Editing a nanobody against a BolA-like protein

The target is a BolA-like protein from Mesangiospermae: MGVTKEQVESSLNSKLNPSHLEVTDISGGCGSSFAVEIVSEQFEGKKLLERHRMVNAALEEEMKEIHALSVKKAVTPEQWKKQQESNQSNPAA

The starting nanobody, numbered sequentially rather than by an antibody scheme, is: QVQLVESGGGLVQAGGSLRLSCAASGFTVSINSMYWYRQAPGKEREWVAAIASDGSLTEYADSVKGRFTISRDNAKNTVYLQMNSLKPEDTAVYYCYVELRGEYWGQGTQVTVSA

Folding the sequences together gives this model.
């Protein structure tokens, strides 16, 4: 038995105070693998690897029970705003 | 399981170019950030470049900015490092890297830049 999506969301909200958070169970509902899209001011000045490690640290307890965590997106609100403007005009990959 | 296999290294003259490839298996490149590191003889492994999962953000070490370009081809589950204007100081073993639950490294590919 893995963790719930709500447990992952709660820990991330509590520790990283995101302005946008999307958690997806990528294990077909088994709670063993999650993809995370997270926007937080706490990422300001941090490189991508450090941001991923901040997410891993926020989920320290959950990581004991899940098999995989994929940080799909870890950006600042400023970066998120720029991406939202691009997405409204059907962005290139 | 998780494997990263680098290729494209070799001997090149200063001012030349090389393109490194990192073929990944056992995980999906399209939902993970990917990284290049290098280790010169007698030095510690150092970060070179990073690319976000969707390619929207790239990062480079100051020593390679403007000369190296990281890119990804998600359909091939592969990451690239285009190295232009190579210098002897770029001589190193280059490693592909991903952070999942832990650290995963490729075997490395040797790049040698001669004067």
């Amino acid at each position: 038995m893995g963790v719930t999506k709500e447990q992952v969301e709660s820990s991330l909200n509590s520790k990283l105070n995101p302005s946008h958070l999307e958690v997806t169970d990528i294990s077909g509902g088994c709670g063993s693998s999650f993809a995370v899209e997270i926007v937080s001011e706490q990422f300001e000045g941090k490189k991508l690897l450090e941001r991923h490690r901040m997410v891993n640290a926020a989920l320290e307890e959950e990581m004991k029970e899940i098999h995989a965590l994929s940080v799909k997106k870890a950006v600042t609100p400023e970066q998120w705003k720029k991406q939202q403007e691009s997405n409204q005009s059907n962005p290139a990959a | 399981q998780v494997q990263l296999v680098e290729s494209g290294g070799g001997l090149v003259q200063a001012g030349g170019s090389l393109r490194l490839s990192c073929a990944a298996s056992g995980f999906t490149v399209s939902i993970n950030s990917m990284y290049w590191y290098r280790q010169a003889p007698g030095k510690e492994r150092e970060w070179v470049a990073a690319i976000a999962s969707d390619g929207s953000l790239t990062e480079y070490a100051d020593s390679v900015k403007g000369r190296f370009t990281i890119s990804r081809d998600n359909a091939k589950n592969t990451v690239y490092l285009q190295m232009n204007s190579l210098k002897p100081e770029d001589t190193a073993v280059y490693y592909c890297y991903v952070e999942l639950r832990g650290e995963y490294w490729g075997q490395g590919t040797q790049v040698t830049v001669s004067a």

All structures and outcomes here are computed predictions, and none has been tested in the laboratory.

The first mutant combines p.Asn32Ser + p.Ile51Leu + p.Glu99Phe + p.Glu103Trp, spanning the binder's three recognition loops, CDR1 to CDR3. The starting design has no reliable placement on the target, so the old residues' contacts are unknown. The mutant ranks worse. It cannot be placed either, which leaves the loss unexplained, and the starting design remains the current lead.

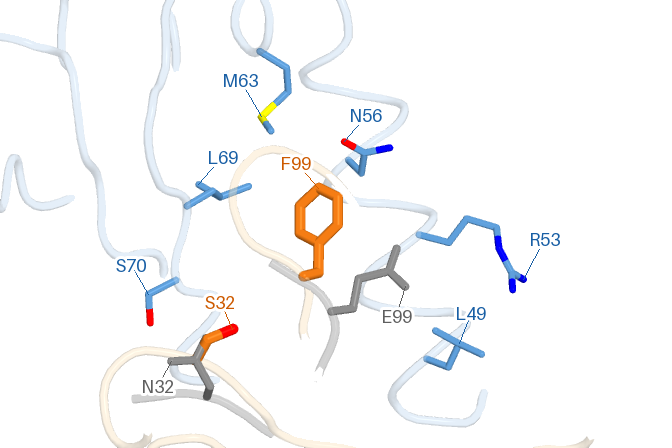
The edits p.Glu99Phe + p.Asn32Ser are shown with old side chains in gray, new ones in orange, and target residues including Arg53, Asn56 and Ser70 in blue. Here and below, any dashes link polar atoms that lie close in one sampled model; the discussion ignores those that don't recur across predictions.

In CDR2, p.Leu57Glu replaces a hydrophobic residue, also without known contacts, with an acid. Computed binding goes up, and this becomes the current lead. The binder now has a defined pose, with Glu57 resting against target Leu48 and forming a salt bridge to target Arg51. Pairing with that helix's positive charge probably helps fix the orientation.

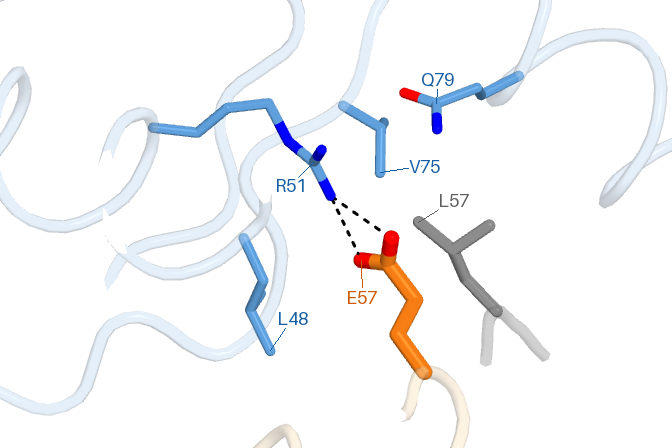
The edit p.Leu57Glu is shown with target Leu48, Arg51, Val75 and Gln79.

The edit p.Ser33Ala removes a CDR1 hydroxyl that hydrogen-bonds to target His52. The mutant ranks about level with the current lead and is not kept. Alanine only grazes target His52 and Val71, suggesting that the hydrogen bond adds little.

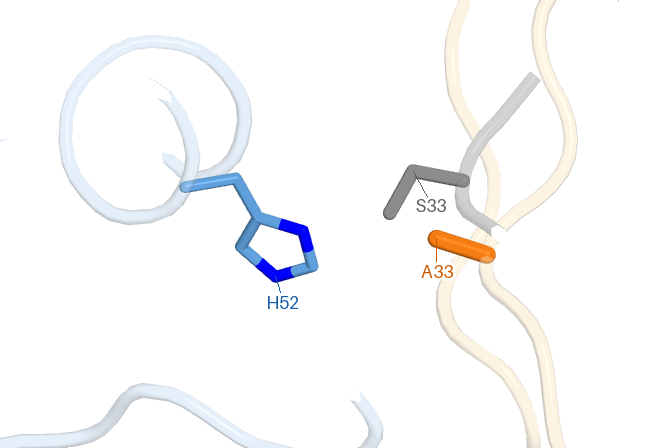
The edit p.Ser33Ala is shown beside target His52.

Binder Ala52, in CDR2, lies against target Leu48, and p.Ala52Met lengthens it considerably. The result is a large predicted loss, so alanine stays. The binder no longer settles into a dependable pose, perhaps because methionine needs more room than the site offers.

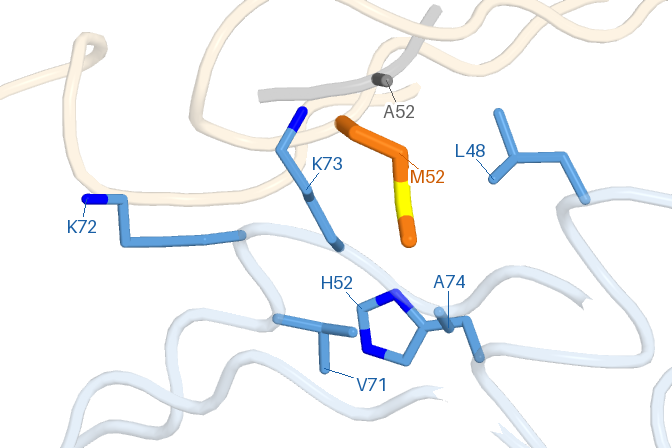
The edit p.Ala52Met appears with target Leu48, His52 and Val71 to Ala74.

With p.Ile31Leu, an isomer replaces a CDR1 residue that touches target Ile26 and Ser70 and makes a backbone hydrogen bond to the latter. This mutant ranks higher and becomes the current lead. Leu31 leans on target Lys72 instead, while binder Glu99 gains packing against target Arg53. Moving the side chain's branch point may let the whole binder sit a little differently.

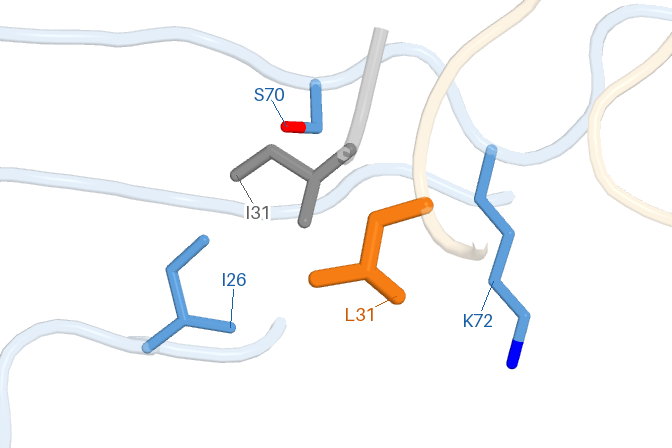
The edit p.Ile31Leu is shown with target Ile26, Ser70 and Lys72.

Next, p.Ala50Tyr + p.Ala52Phe puts aromatic rings at two CDR2 positions that lightly brush target Leu48. The mutant scores far below the current lead and is dropped. It has no trustworthy pose. Crowding at position 52 would agree with the methionine result, although the tyrosine could also be responsible.

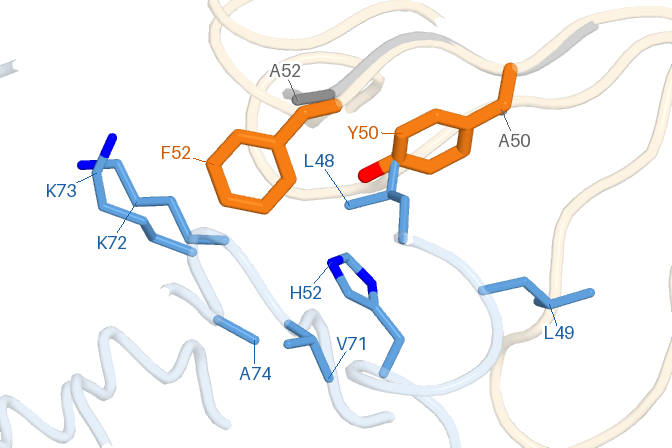
The mutant p.Ala50Tyr + p.Ala52Phe is laid onto the earlier design's pose, near target Leu48, Leu49 and His52.

The mutant p.Ser33Thr + p.Glu99Tyr + p.Leu100Ala + p.Arg101Asn alters the serine bonded to target His52 and a stretch of CDR3. There, binder Glu99 forms a salt bridge with target Arg53 and a hydrogen bond with target Asn56, binder Leu100 makes only glancing contacts, and binder Arg101 hydrogen-bonds to the target backbone at Met63 and Ile66. Computed binding goes down sharply, and none of the edits is kept. The pose becomes uncertain, and with so many interactions changed together, no single edit can be blamed.

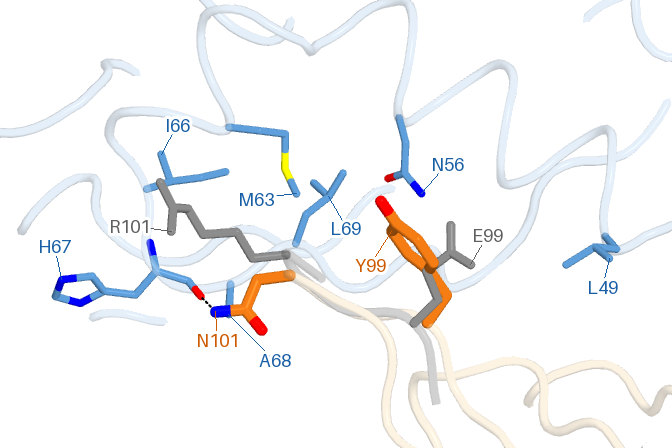
The edits p.Arg101Asn + p.Glu99Tyr appear with target residues including Asn56, Met63 and Ile66.

Two acids enter with p.Ser53Asp + p.Leu100Asp. Binder Ser53, in CDR2, hydrogen-bonds to the backbone of target Lys72, while binder Leu100 skims target Asn56, Met63 and Leu69. The mutant ranks far lower, leaving the current lead in place. No clear binding mode emerges. Losing the serine's hydrogen-bond donor or putting charge beside hydrophobic residues could each be costly.

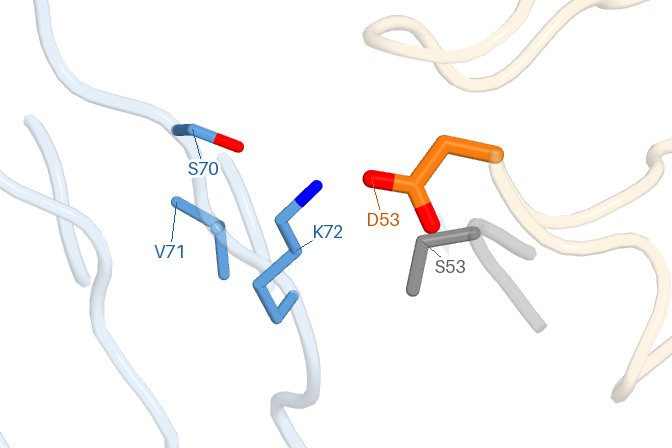
The edit p.Ser53Asp is shown with target Ser70, Val71 and Lys72.

The edit p.Glu99Leu gives a hydrocarbon side chain to the CDR3 residue that pairs with target Arg53 and hydrogen-bonds to target Asn56. It brings a predicted gain and is carried forward. Leu99 nestles against Leu49, His52 and Arg53 on the target helix, and binder Leu100 gains a backbone hydrogen bond to target Asn56. Covering the nonpolar parts of this helix seems to be worth more than the polar contacts, which must compete with water.

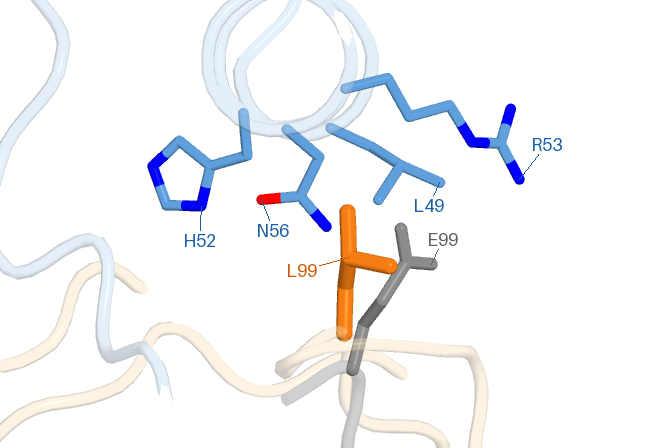
The edit p.Glu99Leu is shown with target Leu49, His52, Arg53 and Asn56.

In p.Ser33Thr + p.Ser53Trp, two binder serines grow. The first now sits against target Leu48, and the second still bonds to the backbone of target Lys72. This mutant ranks far worse and is set aside. It cannot be positioned with confidence. Extra bulk at either close contact is a plausible cause, but the two effects cannot be separated.

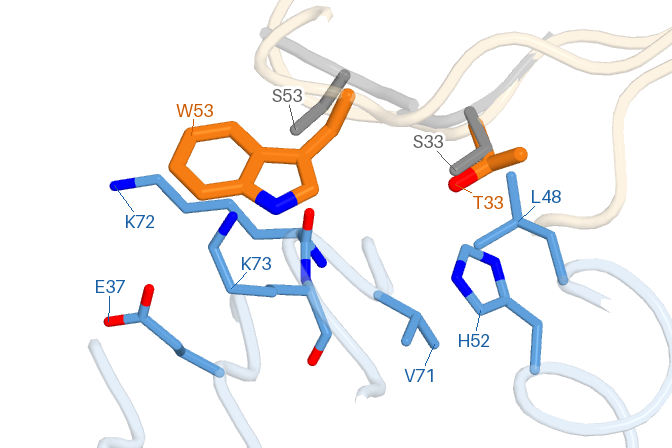
The mutant p.Ser33Thr + p.Ser53Trp is laid onto the earlier design's pose, near target Leu48, His52 and Lys72.

Binder Tyr97, in CDR3, rests on target Leu49, and p.Tyr97Arg exchanges its ring for a positive charge. The predicted loss is large, so tyrosine stays. The new arginine lies close to target Arg53, and binder Leu99 also loses its hold on target Leu49. Repulsion and lost hydrophobic packing probably outweigh the new contacts from binder Ser53 and Ser56 to target Lys72 and Gln83.

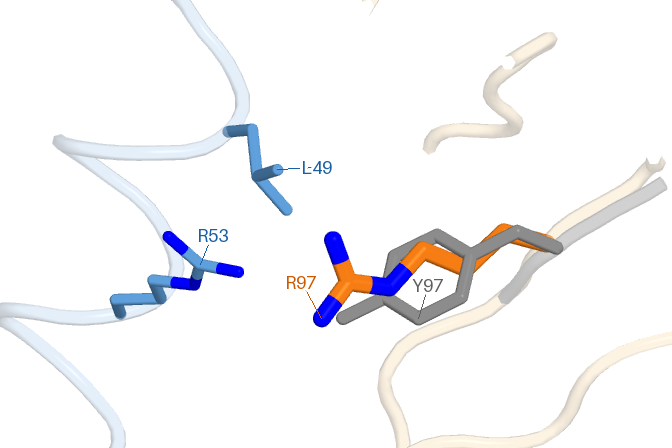
The edit p.Tyr97Arg appears with target Leu49 and Arg53.

The edit p.Ser33Ile places a branched hydrophobic side chain where serine meets target Leu48. Computed binding goes down steeply, and the current lead stands. Isoleucine reaches target Leu48 and His52, and binder Ser53 gains packing with target Lys72, but binder Tyr97 and Leu99 both lose theirs with target Leu49. The larger residue may act as a wedge, making local contacts while lifting CDR3 off that leucine.

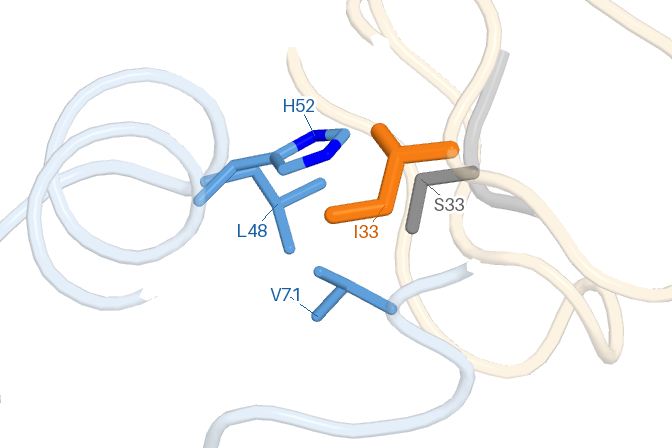
The edit p.Ser33Ile is shown with target Leu48, His52 and Val71.

The pair p.Leu100Met + p.Arg101Lys changes neighbors in CDR3. Binder Leu100 has its backbone bond to target Asn56, while binder Arg101 bonds to the target backbone at Met63 and Ile66 and lies along target Met63, His67 and Ala68. The mutant scores above the current lead and replaces it. Those hydrogen bonds persist, and lysine's packing narrows to target Met63. The contacts do not explain the gain or show which edit supplies it.

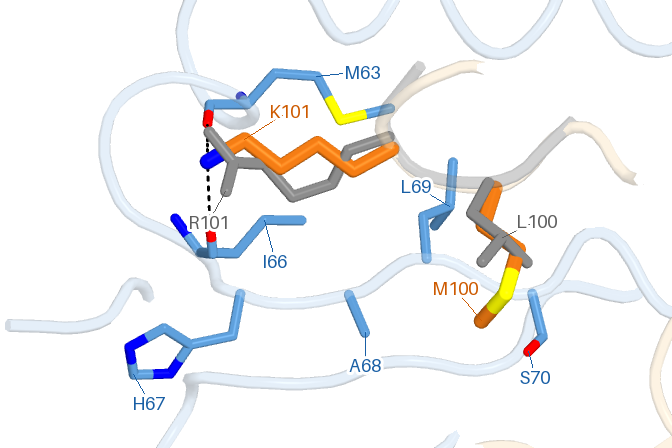
The edits p.Leu100Met + p.Arg101Lys appear with target Met63 and Ile66 to Ser70.

In CDR1, p.Thr28Pro changes a residue with no lasting target contact. The ranking is essentially unchanged, and threonine is retained. Proline does not engage the target either, so this position probably lies outside the interface.

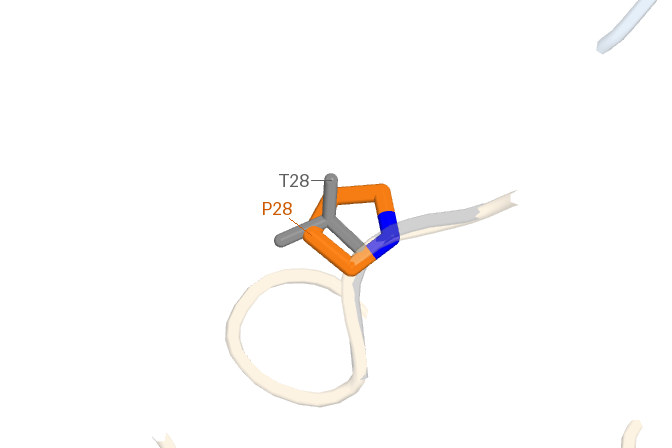
The edit p.Thr28Pro is shown with no target residue near enough to draw.

The mutant p.Val29Ile + p.Ser33Ala + p.Ala52Ser + p.Thr58Ile spans CDR1 and CDR2. Binder Val29 and Thr58 have no consistent contacts, Ser33 now only grazes target Leu48 and Val71, and binder Ala52 lies against target Leu48. The combination ranks better and becomes the current lead. The new Ala33 and Ser52 both fit against target Leu48, binder Leu99 gains contact with target Asn56, and neither new isoleucine engages the target. Small side chains may permit a snug approach, but no edit can take sole credit, and p.Ser33Ala alone makes little difference in an earlier lead.

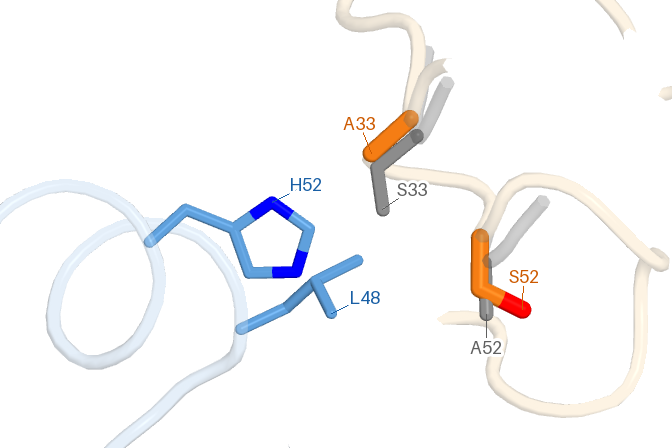
The edits p.Ser33Ala + p.Ala52Ser are shown with target Leu48 and His52.

Binder Tyr35, in CDR1, touches target Leu49, and p.Tyr35Arg makes it flexible and charged. The mutant ranks far lower and is discarded. Arginine still reaches target Leu49, but binder Ala33 loses its packing against target Leu48. A charged group is probably a poor substitute for an aromatic ring on this hydrophobic patch.

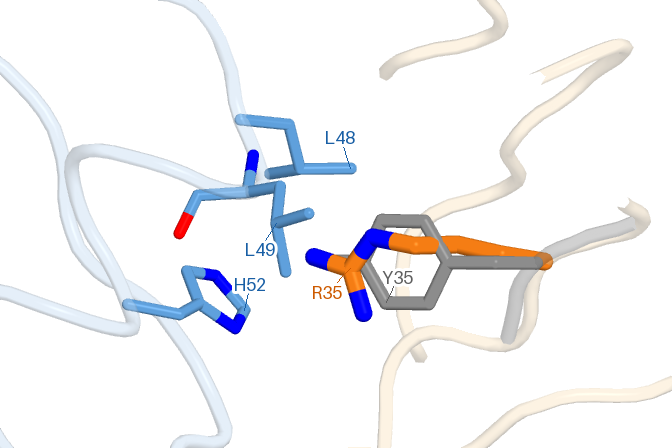
The edit p.Tyr35Arg appears with target Leu48, Leu49 and His52.

The edit p.Lys101Glu reverses the charge of a CDR3 residue that bonds to the target backbone at Met63 and Ile66 and touches target Met63 and His67. Computed binding holds about steady, and lysine stays. Glutamate loses those hydrogen bonds but lies along target Met63, His67 and Ala68, suggesting that neither the bonds nor the positive charge is essential.

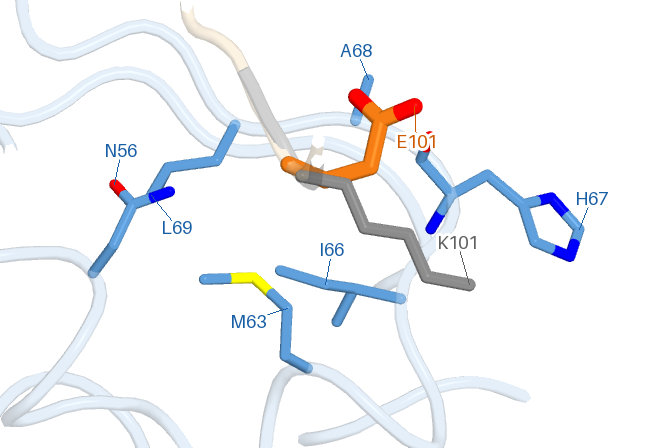
The edit p.Lys101Glu is shown with target residues including Met63, Ile66, His67 and Ala68.

The best design overall carries p.Val29Ile + p.Ile31Leu + p.Ser33Ala + p.Ala52Ser + p.Leu57Glu + p.Thr58Ile + p.Glu99Leu + p.Leu100Met + p.Arg101Lys. It ranks far higher than the start and has a confidently predicted interface. Its sequence is: QVQLVESGGGLVQAGGSLRLSCAASGFTISLNAMYWYRQAPGKEREWVAAISSDGSEIEYADSVKGRFTISRDNAKNTVYLQMNSLKPEDTAVYYCYVLMKGEYWGQGTQVTVSA

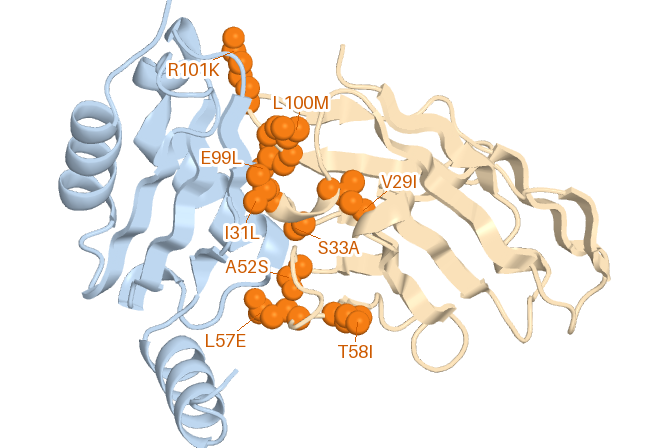
The whole final complex shows the target in pale blue and the binder in pale orange, with side chains that differ from the start as orange spheres.

The predictions favor a binder that covers the helical patch around target Leu48 and Leu49. Tyrosines at binder positions 35 and 97 and leucine at 99 supply aromatic and aliphatic packing around target Leu49. Beside target Leu48, binder positions 33 and 52 do best with something small, alanine or serine. Leucine is preferred to isoleucine at binder position 31, where it meets target Lys72.

Around this core, the predictions favor an acid at binder position 57 to pair with target Arg51. The modelled interface also has salt bridges from binder Asp54 and Glu103 to target Lys73 and Arg53, respectively. Hydrogen bonds run from binder Asn32 to target Ser70, from binder Ser53 and Glu59 to the target backbone at Lys72 and Leu48, and from the backbone of binder Met100 to target Asn56, although no mutant isolates these bridges or bonds. Binder positions 28 and 101 appear more forgiving. The changes to avoid, by these predictions, are added bulk at binder positions 33 and 52 and arginine in place of the rings at 35 and 97.